A phenylalanine on a surface loop was the most distinctive residue of this site on the target, a class I cytochrome c from Pseudomonadota. Facing it was a three-helix minibinder of 67 residues. All structures and binding effects described here were computed, and none was measured.

Target sequence: MRCWKAGLLFASFAFACAFAVTGWADAPPSDAERLVRAAQKVDLDRAHEINMDSCFRCHGAEGLSTDPDTPRLAGQHFDYIARQLADFQSGRRESDVMQRMAADLTEEEMLALGVYFNVKPSPPQRVRDSELAAVGRFLYHRGNEFSGVPNCAGCHGGRGMGTSDLPRLAGQSMRYTETQLQLFSERPRTEGNEVMHEVASKLTELEIRALAAYISSME

Starting binder: MKYKFDNLSPREFFKEHLKEYKKEFEKDGGNISSVFYFLLISYYSLVRDYEKIYKEGKEVFEEFEKK

That loop residue, the target's Phe146, lay against the binder's Phe5, Phe13, His17, Tyr21, Phe38 and Ser42. Binder helix 1 also covered the target's Phe138 and paired with Arg142, while helix 2 reached from the target's Glu131 to Leu206. Throughout, residues numbered above 67 belong to the target and the rest to the binder. Each trial was compared with the parent, the best design up to that point.

In trial 1, scoring Y3F/Y21F/S34D suggested poorer binding, and the parent was kept. Phe21, in helix 1, still touched Phe138 and Phe146 but lacked the hydroxyl that had hydrogen-bonded to Glu145. Asp34 rested on Ala134, bringing a negative charge near Glu131, which lost its hydrogen bond from Ser33. Either change may have outweighed Phe3's closer contact with Phe146.

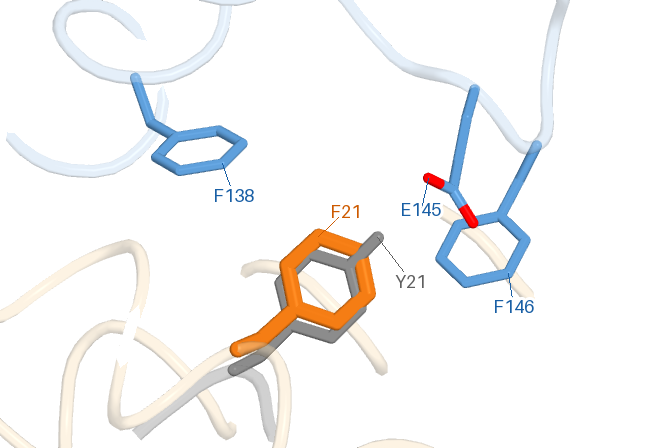
Y21F beside Phe138, Glu145 and Phe146, with the old side chain gray, the new one orange and target residues blue. The close-ups each come from a single predicted structure, whose polar contacts are dashed; some don't hold up in repeat predictions, and the text doesn't count them.

In trial 2, F25S/F38L/Y44E rendered the modelled binder far less sticky and was dropped. No reliable pose emerged. In the parent, Phe25 and Phe38 had both covered Phe138, and Tyr44 had hydrogen-bonded to Glu205, so losing three rings while adding an acid near Glu205 plausibly cost packing and introduced repulsion.

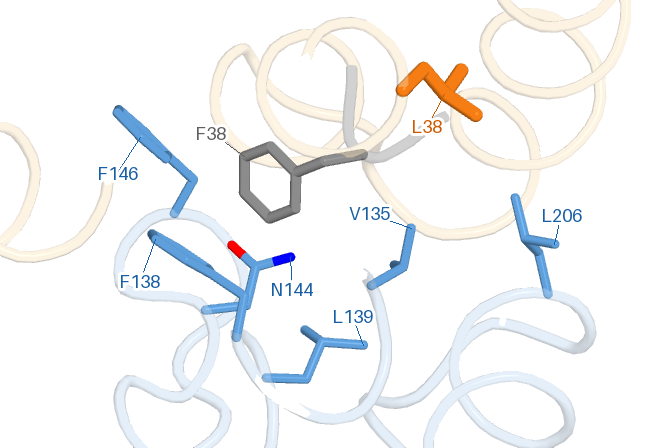
F38L among the target's Val135, Phe138, Asn144 and Phe146.

Trial 3 evaluated E24L/G30L/Y37L, and the prediction was favorable. Leu24 gave up a salt bridge to Arg142 but stayed on Phe138. In the loop after helix 1, Leu30 reached Ala134, Arg137 and Phe138, where glycine had made no lasting contact. Leu37, in helix 2, added Leu132 and Val135 to the tyrosine's contact with Glu131. Broader nonpolar coverage of this target helix probably offset contacts lost at Glu205 and Leu206. This variant became the parent.

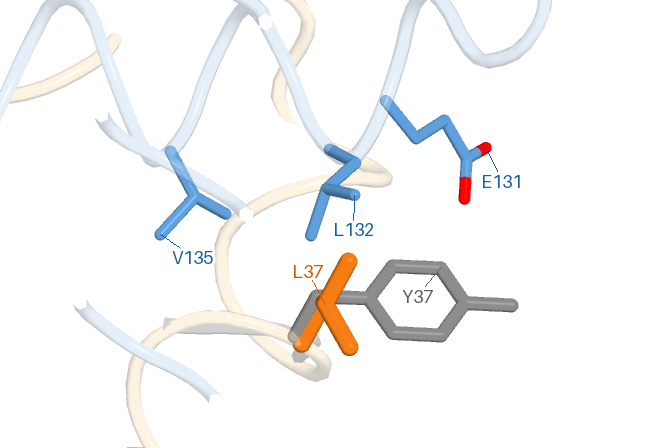
Y37L beside the target's Glu131, Leu132 and Val135.

The N7K/Y21K/D28E variant of trial 4 was predicted to bind far less tightly than the parent and was set aside. Lys21 replaced the hydrogen bond to Glu145 with a salt bridge but left Phe138. Glu28 kept the bridge to Arg142 without the backbone hydrogen bond to Arg137. Loop position 7 stayed clear of the target, and no single mutation could be blamed.

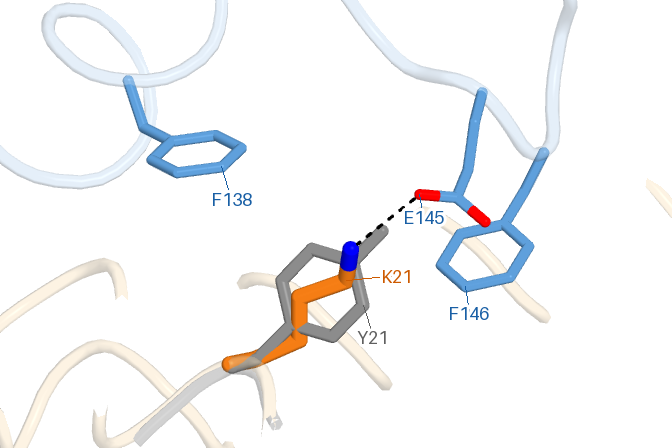
Y21K with the target's Phe138, Glu145 and Phe146.

In trial 5, F5I/S34A/F64Y left the computed stability of the complex about the same, so the parent stayed. Positions 5 and 64 had no persistent target contact before or after. Ala34 traded serine's hydrogen bond to the Glu131 backbone for packing against that residue, apparently a fairly even exchange.

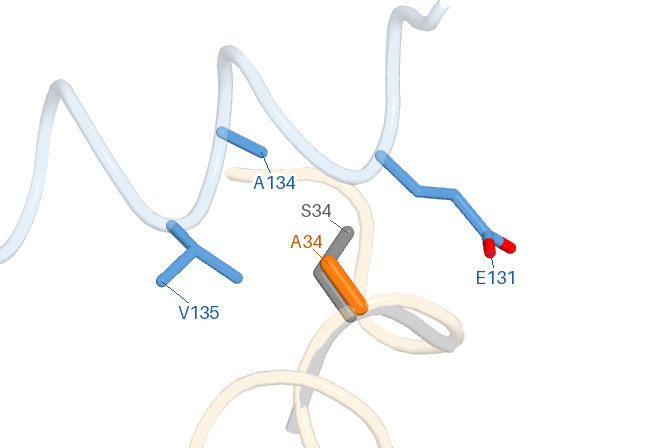
S34A near the target's Glu131, Ala134 and Val135.

With F5L/H17M/Y21K present in trial 6, the binder's hold was expected to loosen, and the variant was dropped. Leu5 gained contact with Phe146, and Met17 touched it as histidine had. Lys21 paired with Glu145 but lost the tyrosine's packing on both target phenylalanines, a loss the charge pair may not have repaid.

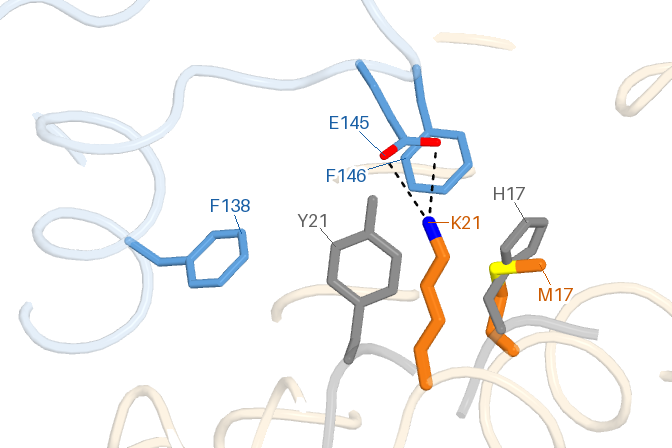
Y21K and H17M beside the target's Phe138, Glu145 and Phe146.

Scoring P10I/Y21K/D28E in trial 7 suggested far better binding, and this variant became the parent. Lys21 left Phe138 but bridged to Glu145 while lying against Phe146, a good use of a charged tip on a nonpolar stem. Glu28 preserved both of aspartate's links, to Arg137 and Arg142. Tyr3 gained Ser147, and Tyr44 regained Glu205.

Trial 4 had shared Y21K/D28E, so the difference lay in having P10I, lacking N7K, or both. Neither position touched the target steadily. Replacing proline in helix 1 may have adjusted the fold, but the contacts alone did not explain so large a swing.

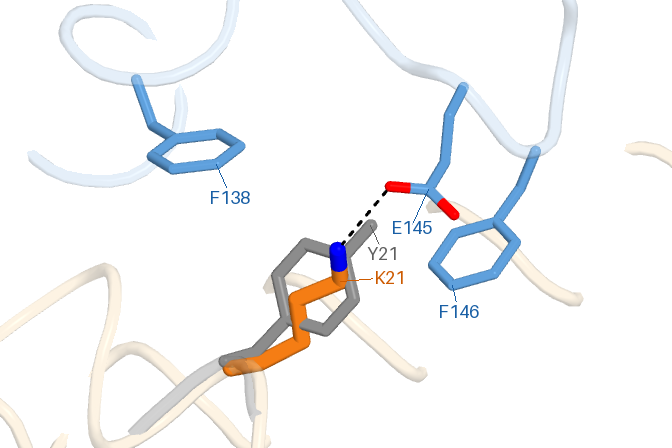
Y21K alongside the target's Phe138, Glu145 and Phe146.

In trial 8, K21Y/F25V/L37Y made the binder far less sticky in the prediction and was not kept. The variant could not be placed with confidence. It had removed the charge paired with Glu145, the ring resting on Phe138 and the leucine covering Leu132 and Val135, any of which might have mattered.

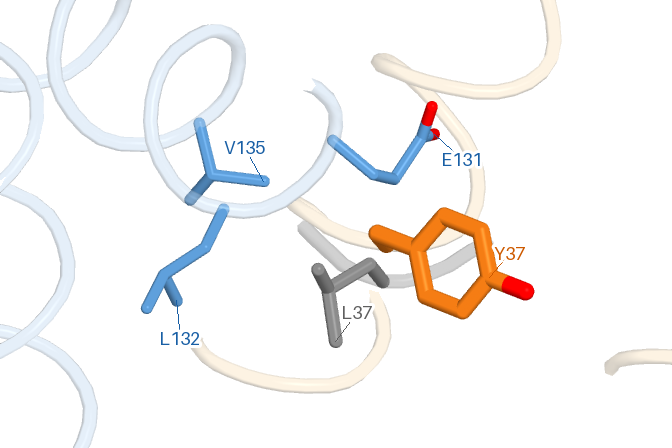
L37Y with the target's Glu131, Leu132 and Val135.

For F5L/F25I/F38Y, evaluated in trial 9, the computed verdict was strongly unfavorable, and the parent stood. Leu5 still touched Phe146, but Ile25 no longer reached Phe138. Tyr38 left Asn144 and Phe146, touching Leu139 and hydrogen-bonding to the Gly143 backbone, while Lys21 lost both its partners. Accommodating a hydroxyl may have shifted the center of the interface.

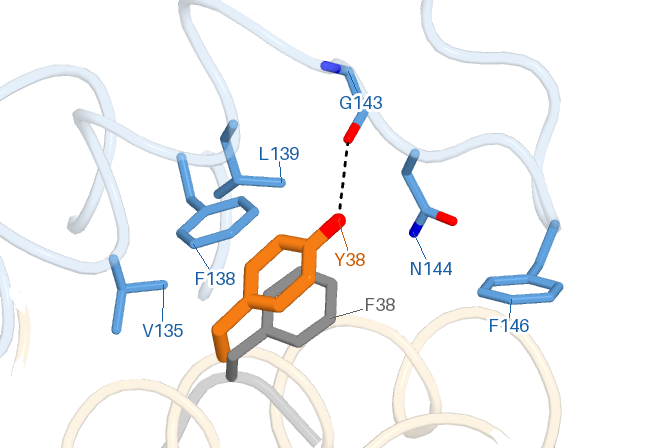
F38Y among the target's Val135, Phe138, Leu139, Gly143 and Phe146.

Trial 10's variant, F5K/F38L/R48K, was predicted to bind less tightly and was discarded. Lys5 and Leu38 both lost Phe146, although the leucine retained Val135 and Phe138. Lys48 only grazed Thr204 and Glu205, where arginine had packed and formed a salt bridge, suggesting that reach mattered as well as charge. Lys21 also lost its bridge.

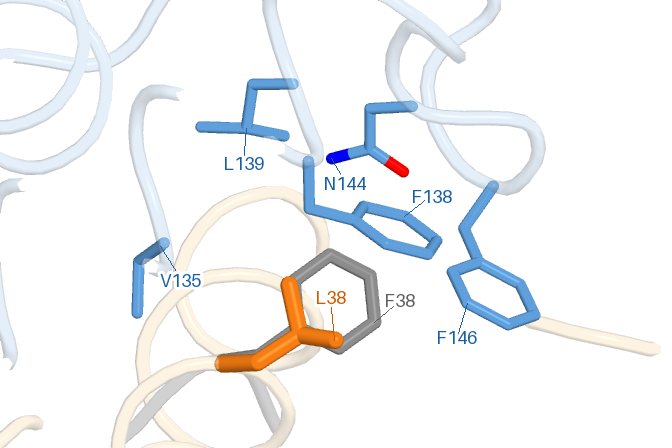
F38L beside the target's Val135, Phe138, Asn144 and Phe146.

In trial 11, H17F/K21Y/L30G greatly destabilized the modelled complex and was rejected. Without a dependable pose, only the parent offered clues. His17 and Lys21 had flanked Phe146, with Lys21 also bridging to Glu145, and glycine had no side chain to replace Leu30 against Arg137 and Phe138.

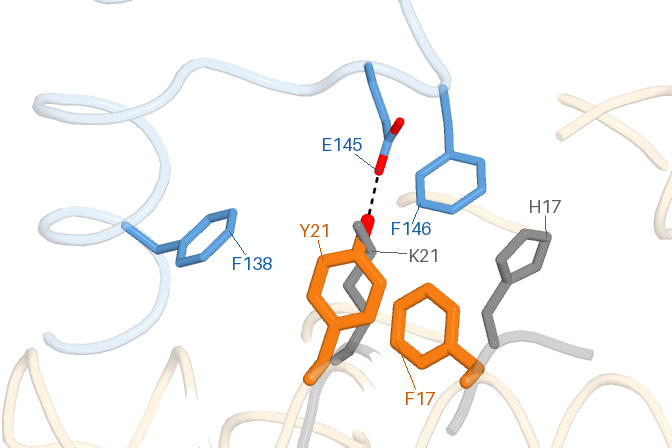
K21Y and H17F with the target's Phe138, Glu145 and Phe146.

With Y3S/K21F/E28I in trial 12, the predicted hold loosened sharply, and the parent was retained. No trustworthy pose was found. Nonpolar residues at 21 and 28 could not sustain the salt bridges to Glu145 and Arg142, a likely cost, and the ring that had rested on Ser147 was gone too.

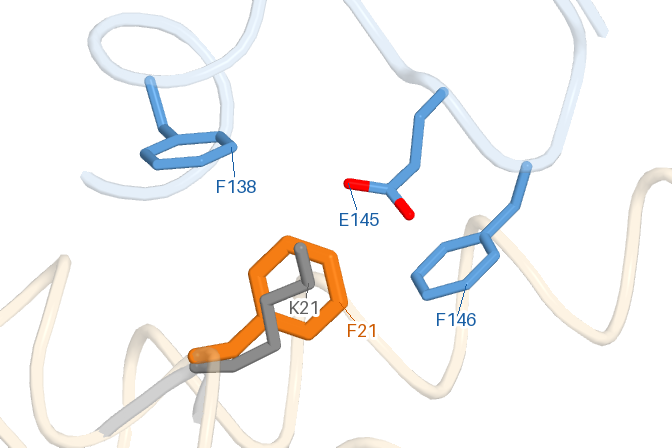
K21F, laid onto the parent's pose, near the target's Phe138, Glu145 and Phe146.

Scoring H17M/F38Y/F61Y in trial 13 suggested much poorer binding, so it went no further. Met17 maintained contact with Phe146, and position 61, in helix 3, stayed off the target. Tyr38 again lost Asn144 and Phe146. The echo of trial 9 cast suspicion on the hydroxyl, though neither trial isolated it.

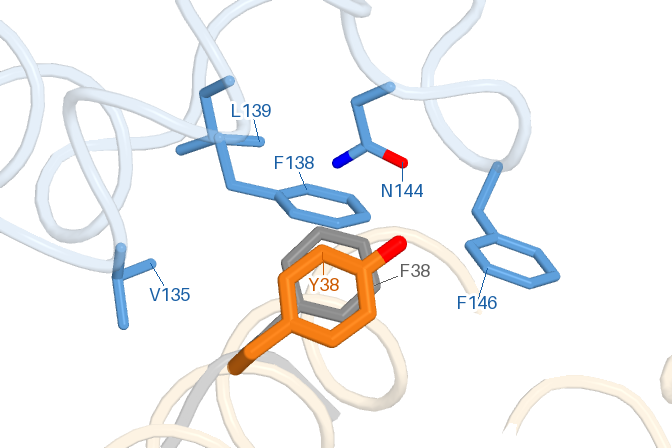
F38Y with the target's Val135, Phe138, Asn144 and Phe146.

In trial 14, Y3F/L30Q/L39K rendered the modelled binder much less sticky and was dropped. Its placement was uncertain. Position 3 had touched Ser147, and glutamine put a polar group where Leu30 had covered Arg137 and Phe138. Leu39 had only brushed Phe146, so lysine there may have disturbed the binder's own packing.

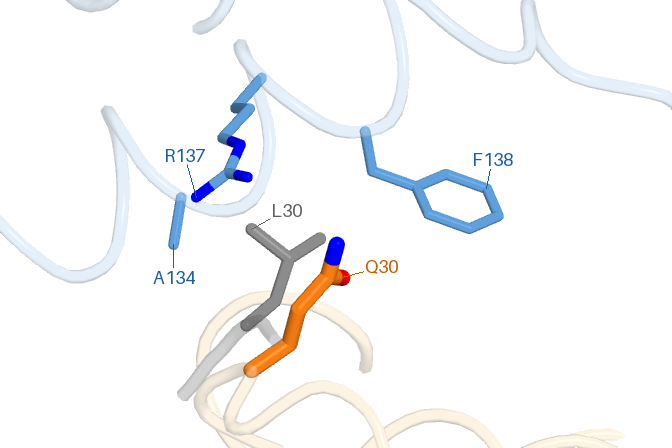
L30Q, laid onto the parent's pose, near the target's Ala134, Arg137 and Phe138.

Trial 15 evaluated L30A/I41S/S42T, and the prediction was strongly unfavorable, leaving the parent in place. Ala30 fell short of Arg137 and Phe138. Ser41 kept Leu206 and gained a hydrogen bond to Thr204 but lost Glu207. Thr42 reproduced serine's contacts with Asn144 and Phe146, so the two shortened side chains were the likelier causes.

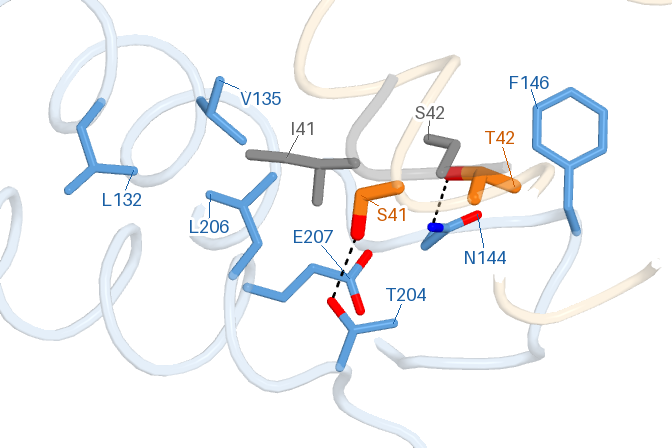
I41S and S42T among the target's Asn144, Phe146, Thr204, Leu206 and Glu207.

The F5L/L30G/L37Y variant of trial 16 was expected to bind far less tightly and was set aside. Leu5 stayed on Phe146, but Gly30 lost hold of the target, and Tyr37 merely skimmed Glu131 and Val135. These two reversions undid the packing added in trial 3, supporting the inference that the leucines suited this helix.

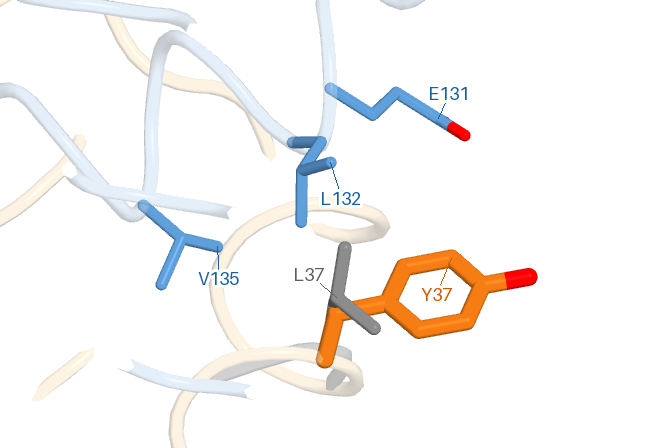
L37Y beside the target's Glu131, Leu132 and Val135.

In trial 17, H17L/F38S/S45N severely destabilized the computed complex and was not adopted. No convincing pose remained. His17 had touched Phe146 and Ser45 had been marginal, whereas Phe38 had spanned Val135, Phe138, Asn144 and Phe146. A small polar serine there probably left a gap.

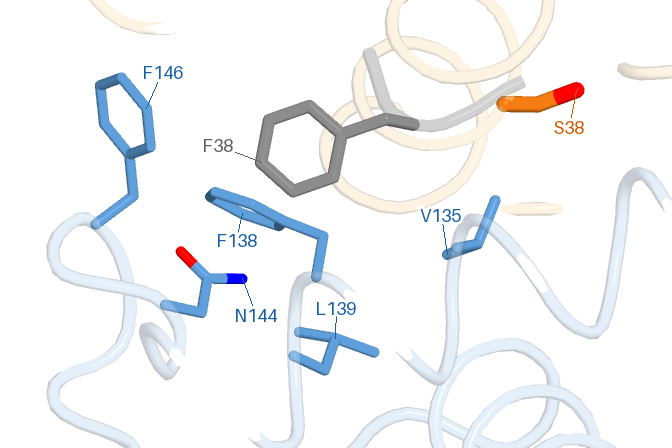
F38S among the target's Val135, Phe138, Asn144 and Phe146.

The best design overall was that of trial 7, carrying P10I/Y21K/E24L/D28E/G30L/Y37L. It was predicted to bind far better than the starting binder, with a confidently modelled interface.

Final binder: MKYKFDNLSIREFFKEHLKEKKKLFEKEGLNISSVFLFLLISYYSLVRDYEKIYKEGKEVFEEFEKK

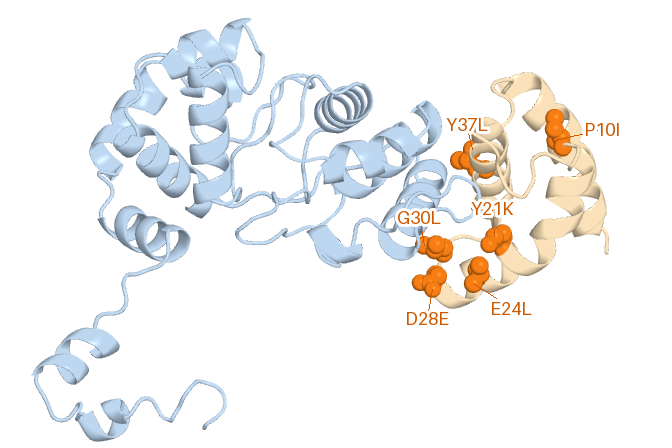
The whole final complex, with the target pale blue, the binder pale orange and side chains that differ from the start as orange spheres.

The predictions favored a binder that covered the target's Phe138 and Phe146 with closely fitting, largely nonpolar side chains. Phe38 touched both, Leu24 and Phe25 covered Phe138, and Phe5, Phe13 and His17 surrounded Phe146. Leucines at 30 and 37 extended the cover along the target helix, and Ile41 carried it to Leu206. At the edges, the favored design matched the target's charges, with Lys21 for Glu145, Glu28 for Arg142 and Arg48 for Glu205, which also took a hydrogen bond from Tyr44.

Because mutations came in groups, these preferences remained inferences, and Lys21 accompanied a predicted gain in only one of the three trials that introduced it. The predictions disfavored combinations that replaced Phe38, even with tyrosine, shrank residues 25, 30 or 41, restored tyrosine at 37, or stripped the charges from positions 21 and 28.